The target is a DUF5071 domain-containing protein from Hyphomicrobiales.

Target sequence: MIDVKGLIPRDKHDLDAVTTIQEAGYPAIAPILDELMEWTADGNWPVAHPLARFLSTLGRPIIEPVLRVLRGDDPTFKYFCLVTIVSALPVDVLKALESDLRRLAVNPSRWDKAEGVHEEAEAALLRLRS

Starting binder sequence: MYVRRALLAFIEWAGAGELGPEDLRAFGAMLRRRSKFAPPEEAPDVERARELLGLISELAKDLEDPENRRRAREYAEEFAEVLHNL

Modelled complex:
Amino acid sequence: MIDVKGLIPRDKHDLDAVTTIQEAGYPAIAPILDELMEWTADGNWPVAHPLARFLSTLGRPIIEPVLRVLRGDDPTFKYFCLVTIVSALPVDVLKALESDLRRLAVNPSRWDKAEGVHEEAEAALLRLRS
Amino acid sequence: MYVRRALLAFIEWAGAGELGPEDLRAFGAMLRRRSKFAPPEEAPDVERARELLGLISELAKDLEDPENRRRAREYAEEFAEVLHNL
Repeated sequence: MIDVKGLIPRDKHDLDAVTTIQEAGYPAIAPILDELMEWTADGNWPVAHPLARFLSTLGRPIIEPVLRVLRGDDPTFKYFCLVTIVSALPVDVLKALESDLRRLAVNPSRWDKAEGVHEEAEAALLRLRS
Repeated sequence: MYVRRALLAFIEWAGAGELGPEDLRAFGAMLRRRSKFAPPEEAPDVERARELLGLISELAKDLEDPENRRRAREYAEEFAEVLHNL
């Protein structure tokens, strides 16, 4: 029996865990998907980019985890979610985020604005109009 | 290495007396996430960052006082430096 909670990285440097997650794949990692999202919260962490790249390939299952980030209160997490996951989503998946992207572009908090969240939301919206 | 622009704004707004409870809550959330994922050797930096945020929070109760703004800016500068590595 595979305990998928044992696949969660032990710290921000645990690249072996990311490899194992990629090999296990979806849907095996579905029970820990929200936890895995949190490990992409800062692009400076070694695990963040390879894990975000994997998560960006999952299609529609990533929509609700992404929405929970974009509706949350961590502007840095929102920024890296937009730059490393949302930016790589196919347009048909990206469309599901449109109303939240518009909200972030039009009505950012001052911290979202300071971190550039509104600019990245606008960039994503441009992909929907092209 | 990404520069977290929100930390630079935090310093500026602390010195300008423009921090409120919602602002401190946002940076508390940022710190909690980094604390969760930090390796054990970073625990002293996490502890210091938590202490700094508490000190800033106490000063933020009266930022009309120029001395409180000066001290809050100084603590915010150290907070940003410590958090940069987390």

All structures and outcomes described here are computed predictions that only experiments could confirm.

## Candidate 1: L86N

L86N makes the binder's last residue polar. The leucine lies in a terminal loop, where its backbone hydrogen-bonds to target W45. This candidate scores below the starting design. N86 bonds through its backbone to target K12 instead, and binder M1 and R34 lose packing against the target. A nonpolar side chain may help position the chain end.

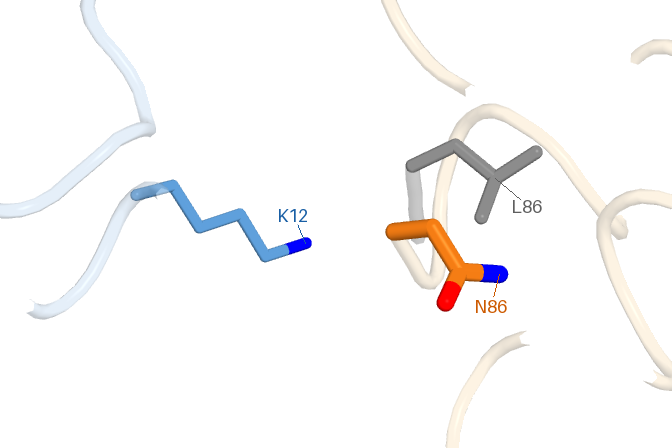
L86N beside target K12, with the old side chain gray, the new one orange and the target blue. Each close-up shows one of several predicted models, with close polar atoms joined by dashes; the description keeps to bonds found in a majority of the models.

## Candidate 2: F37I

In binder helix 2, F37I exchanges a ring lying against target E38, W39 and W45 for a branched side chain. The result is level with the start. Isoleucine still reaches both tryptophans, which suggests that they do not need an aromatic partner.

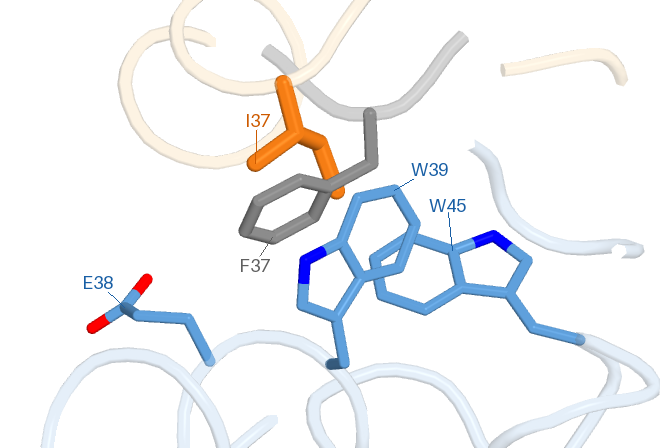
F37I with target E38, W39 and W45.

## Candidate 3: F37A

F37A cuts the same ring, with its contacts to target E38, W39 and W45, back to a methyl group. The candidate scores above the start and becomes the best design so far. A37 keeps both tryptophan contacts and forms a backbone-to-backbone hydrogen bond with target K12. Binder P39 gains contact with target H13 and binder L86 bonds to target K12, although binder K36 loses its salt bridge to target E38. The small side chain probably lets the backbones approach more closely.

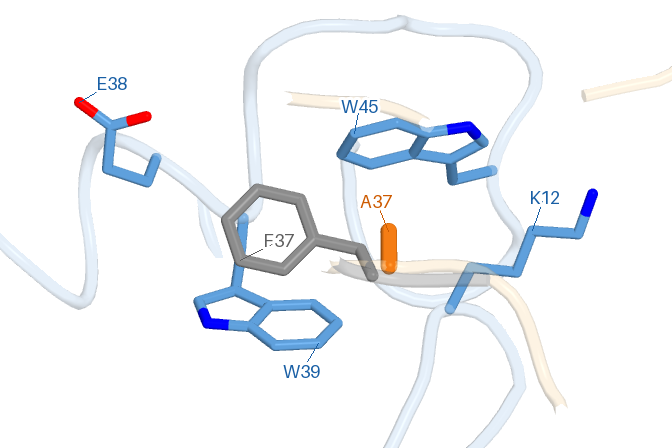
F37A among target K12, E38, W39 and W45.

## Candidate 4: L86S

L86S places a small hydroxyl side chain at the binder's terminus, whose backbone now bonds to target K12 and W45. It scores below the best design so far. Serine only grazes the target, and neighbouring binder N85 loses its own bond to K12, as though the tail sits less securely without leucine.

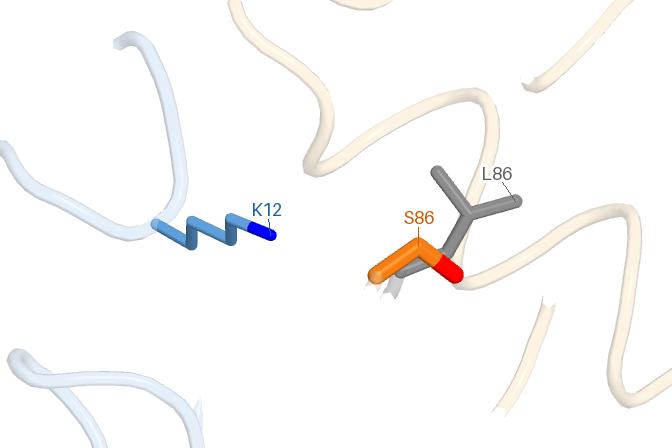
L86S near target K12.

## Candidate 5: E42D

E42D shortens an acid in binder helix 3 that forms a salt bridge with target K12. The two versions score alike, and glutamate stays. Aspartate makes the same bridge, so the flexible lysine can apparently accommodate either length.

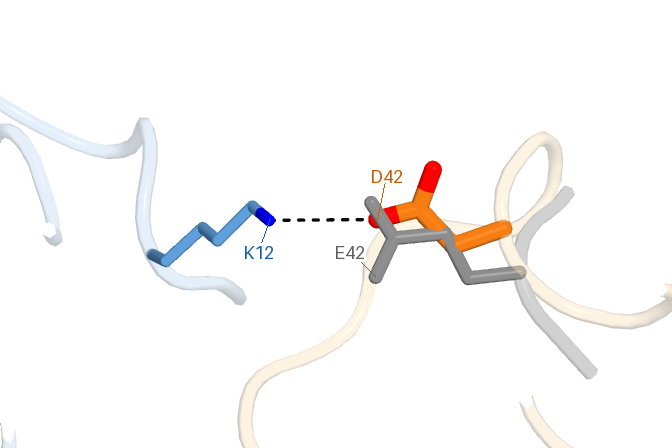
E42D with target K12.

## Candidate 6: L86M

With L86M, the terminal binder residue that bonds to target K12 and W45 becomes unbranched but remains nonpolar. This candidate scores on a par with the best design so far and is not carried forward. M86 keeps the backbone bond to W45, though not to K12. Methionine may resemble leucine enough to hold the tail near the tryptophan.

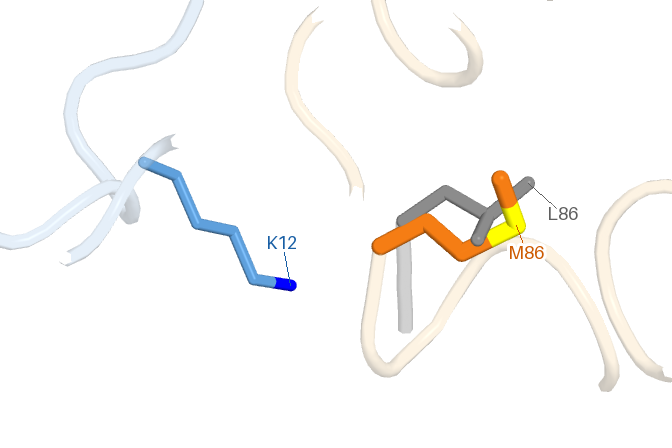
L86M beside target K12.

## Candidate 7: P39R

P39R introduces a long, positive side chain into the binder loop after helix 2, where proline rests against target D11, K12 and H13. The replacement scores below the best design so far. Arginine gains a salt bridge to D11, but contact with K12 disappears, along with binder A37's bond to it and the bridge from binder K36 to target E35. The new charge pair seems not to repay the disturbance around it.

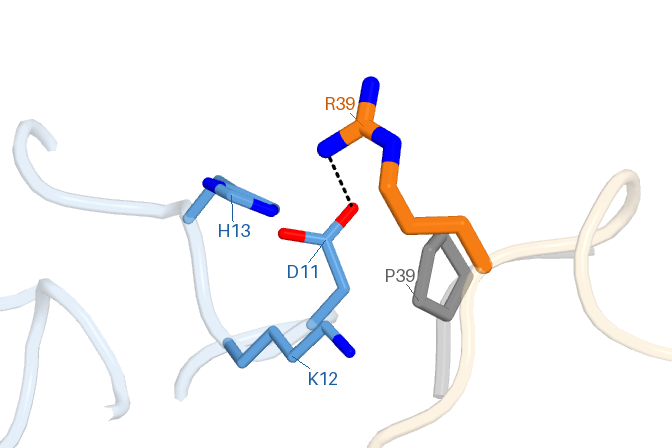
P39R with target D11, K12 and H13.

## Candidate 8: M1Y

M1Y puts an aromatic ring at the start of the binder's opening loop, where methionine touches target N44. The outcome is essentially unchanged, and methionine remains. Y1 touches N44 while binder Y2 stops packing there, which may amount to an even trade.

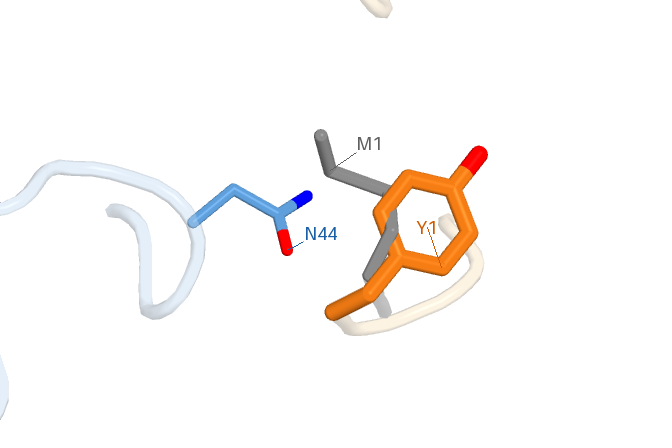
M1Y beside target N44.

## Candidate 9: A6M

In binder helix 1, A6M lengthens a residue that lies against target E115 and bonds to it through the backbone. It scores about the same as the best design so far, which keeps alanine. Methionine preserves these interactions and also reaches target P75 and W111, but the extra contact brings no evident benefit.

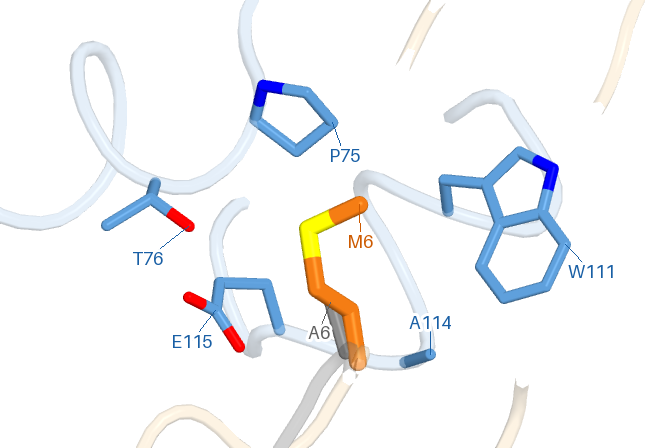
A6M with target P75, W111 and E115.

## Candidate 10: L55R

L55R adds a charge in binder helix 3, at a position with no lasting target contact. The candidate scores level with the best design so far and is set aside. Arginine also stays clear of the target, the likely reason it matters little.

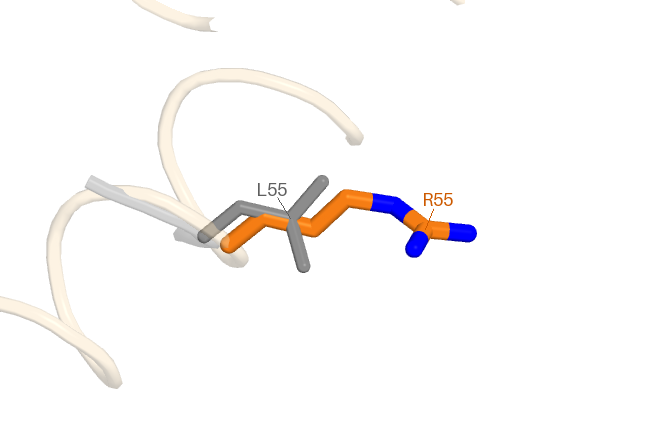
L55R, with no target residue near enough to draw.

## Candidate 11: A26V

A26V enlarges a residue in binder helix 2 that only brushes target D73 and P75. Scoring above the best design so far, it is carried forward with F37A. Valine settles against the nonpolar ring of P75. Its extra methyl groups plausibly fill a space that alanine leaves open.

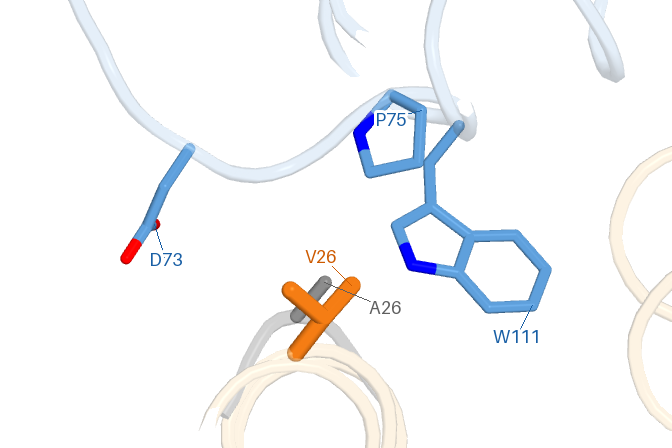
A26V with target D73, P75 and W111.

## Candidate 12: Y2R

Y2R replaces a tyrosine in the binder's opening loop that touches target G43, N44, H49 and F80, with hydrogen bonds to N44 and H49. The candidate scores much like the best design so far, and tyrosine stays. Arginine makes no persistent target contact, so the contacts do not explain why the replacement costs so little.

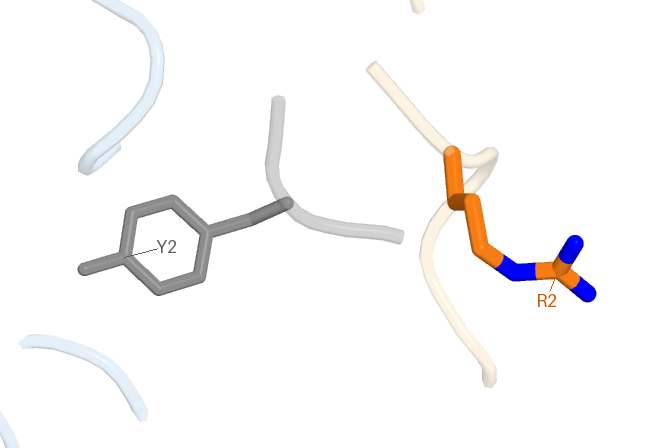
Y2R, with the old binder laid onto the new pose and no target residue near enough to draw.

## Candidate 13: P39S

P39S swaps the binder's loop proline, which lies against target D11, K12 and H13, for a small polar residue. No clear difference results, and proline is retained. Serine merely skims D11 and H13. Proline's packing thus appears dispensable, and the earlier result with arginine more likely reflects added bulk or charge.

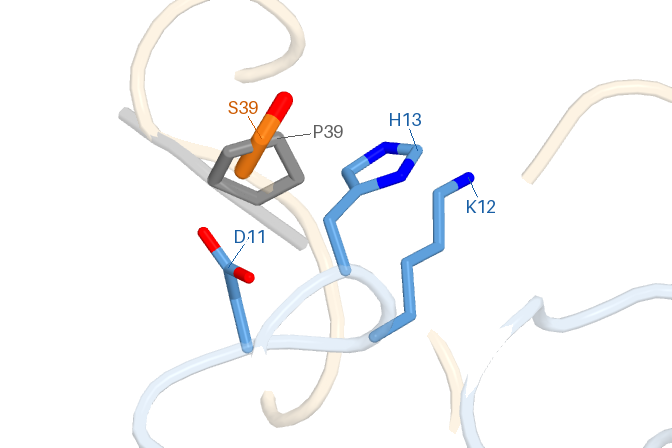
P39S near target D11, K12 and H13.

## Candidate 14: R4S

In the binder's opening loop, R4S removes an arginine that forms a salt bridge with target D42 and touches target T76. This candidate scores above the best design so far and takes its place. Serine hydrogen-bonds to target E115. Binder Y2 also gains packing and a hydrogen bond there, while binder R5 shifts a bond from the backbone of target A114 to that of E115. A short hydrogen-bond donor seems to let the loop gather around this glutamate, outweighing the lost bridge.

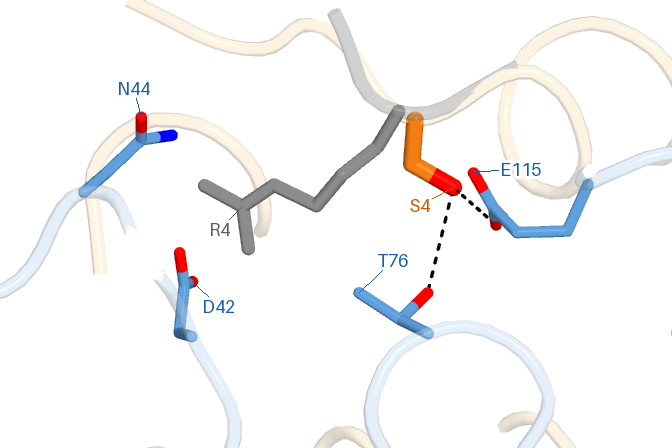
R4S among target D42, N44, T76 and E115.

## Candidate 15: Y2F

Y2F removes the hydroxyl from the binder's loop tyrosine, which now touches target Y79, F80 and E115 and hydrogen-bonds to N44 and E115. The two rings score similarly, so tyrosine remains. Phenylalanine loses E115, keeps the backbone bond to N44 and lies against target T76, Y79 and F80. The hydroxyl appears to add little.

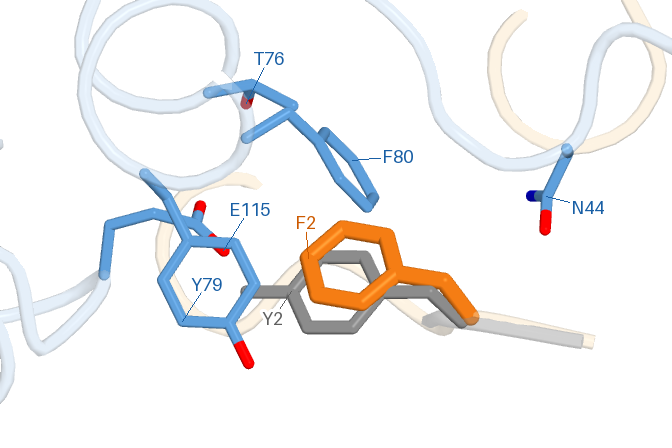
Y2F with target N44, T76, Y79, F80 and E115.

## Candidate 16: A38R

Just after binder helix 2, A38R replaces a loop alanine that scarcely reaches target D11. The result scores below the best design so far. Arginine touches target W45 but brings its positive charge close to target K12, and binder A37 loses both its bond to K12 and its packing against W45. Repulsion and crowding probably unsettle this patch.

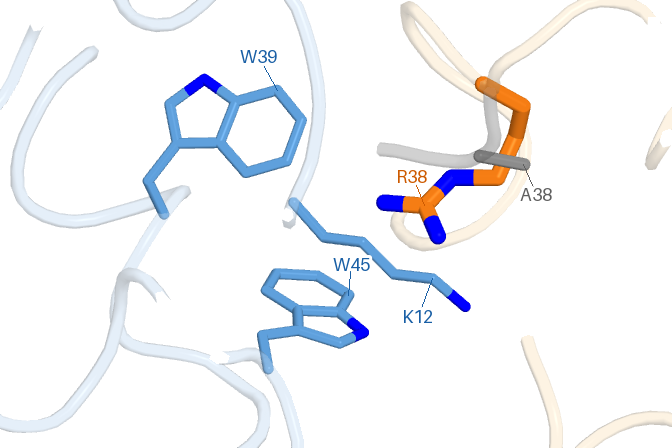
A38R with target K12, W39 and W45.

## Candidate 17: R5M

R5M removes a charge from binder helix 1, where arginine forms a salt bridge with target E119 and both touches and hydrogen-bonds to target E115. It scores roughly even with the best design so far and is not adopted. Only the bond from the binder backbone to E115 survives, suggesting that the arginine side chain is not essential.

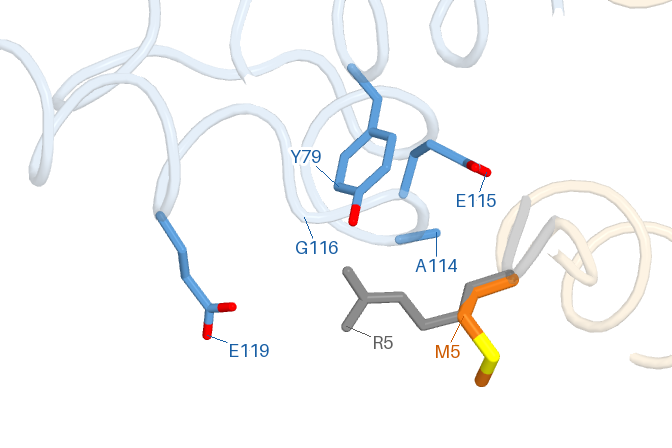
R5M near target E115 and E119.

## Candidate 18: L86K

L86K gives the binder's last residue, bonded through its backbone to target K12 and W45, a positive side chain. Lysine scores below leucine. The K12 bond persists but the W45 bond goes, and farther away binder F10 and L19 lose contact with target W111 as binder E22 gains it. As with asparagine and serine, a polar side chain may seat the tail less well.

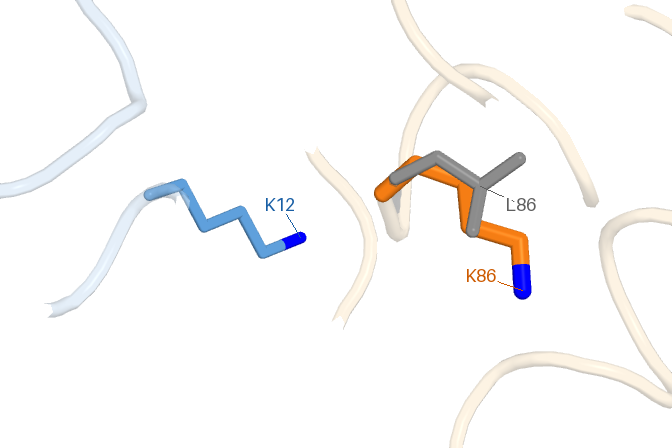
L86K beside target K12.

## Candidate 19: R34H

In binder helix 2, R34H replaces an arginine that lies against target D42 and forms a salt bridge with it. The candidate scores below the best design so far. Histidine, shorter and mostly uncharged, offers D42 only a hydrogen bond. Other contacts shift too, with binder M30 leaving target P75 and binder P39 leaving target K12. Arginine's reach and charge probably help align the helix.

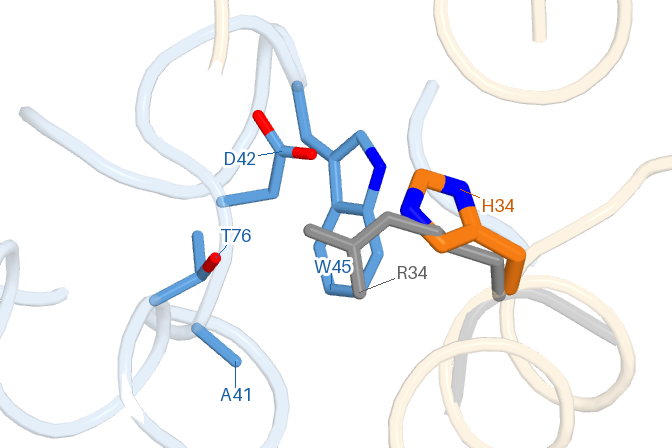
R34H among target A41, D42, W45 and T76.

## What the target wants

The best design overall is candidate 14, which combines R4S, A26V and F37A and scores far above the start.

Final sequence: MYVSRALLAFIEWAGAGELGPEDLRVFGAMLRRRSKAAPPEEAPDVERARELLGLISELAKDLEDPENRRRAREYAEEFAEVLHNL

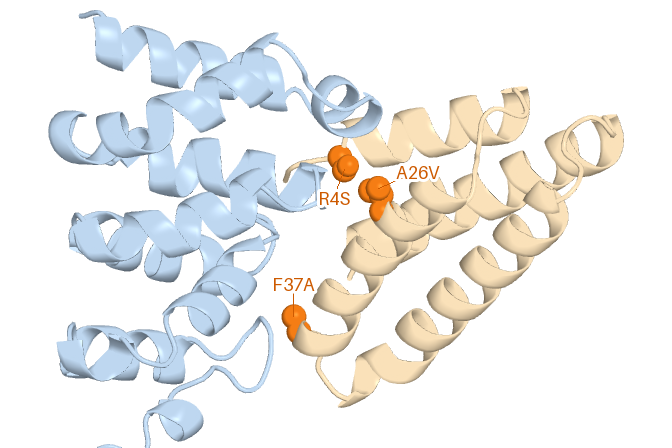
The final complex, with the target pale blue, the binder pale orange and the side chains that differ from the start as orange spheres.

In the modelled interface, binder F10, W13, L19 and F27 surround target W111, while binder D23 pairs with target R110 and binder R33 with target E38 and D74. These binder positions were not varied, so their importance is inferred from contacts alone.

Among the binder positions tested, the predictions favor a small hydrogen-bond donor at 4 for target E115, a compact nonpolar group at 26 for target P75, and arginine at 34 for target D42. They also favor alanine at 37, beside target K12, W39 and W45, and leucine or methionine at 86. Binder positions 1, 2, 5, 6, 42 and 55 tolerate the replacements tried. The predictions argue against arginine at binder 38 or 39, histidine at 34, and a polar or charged side chain at 86.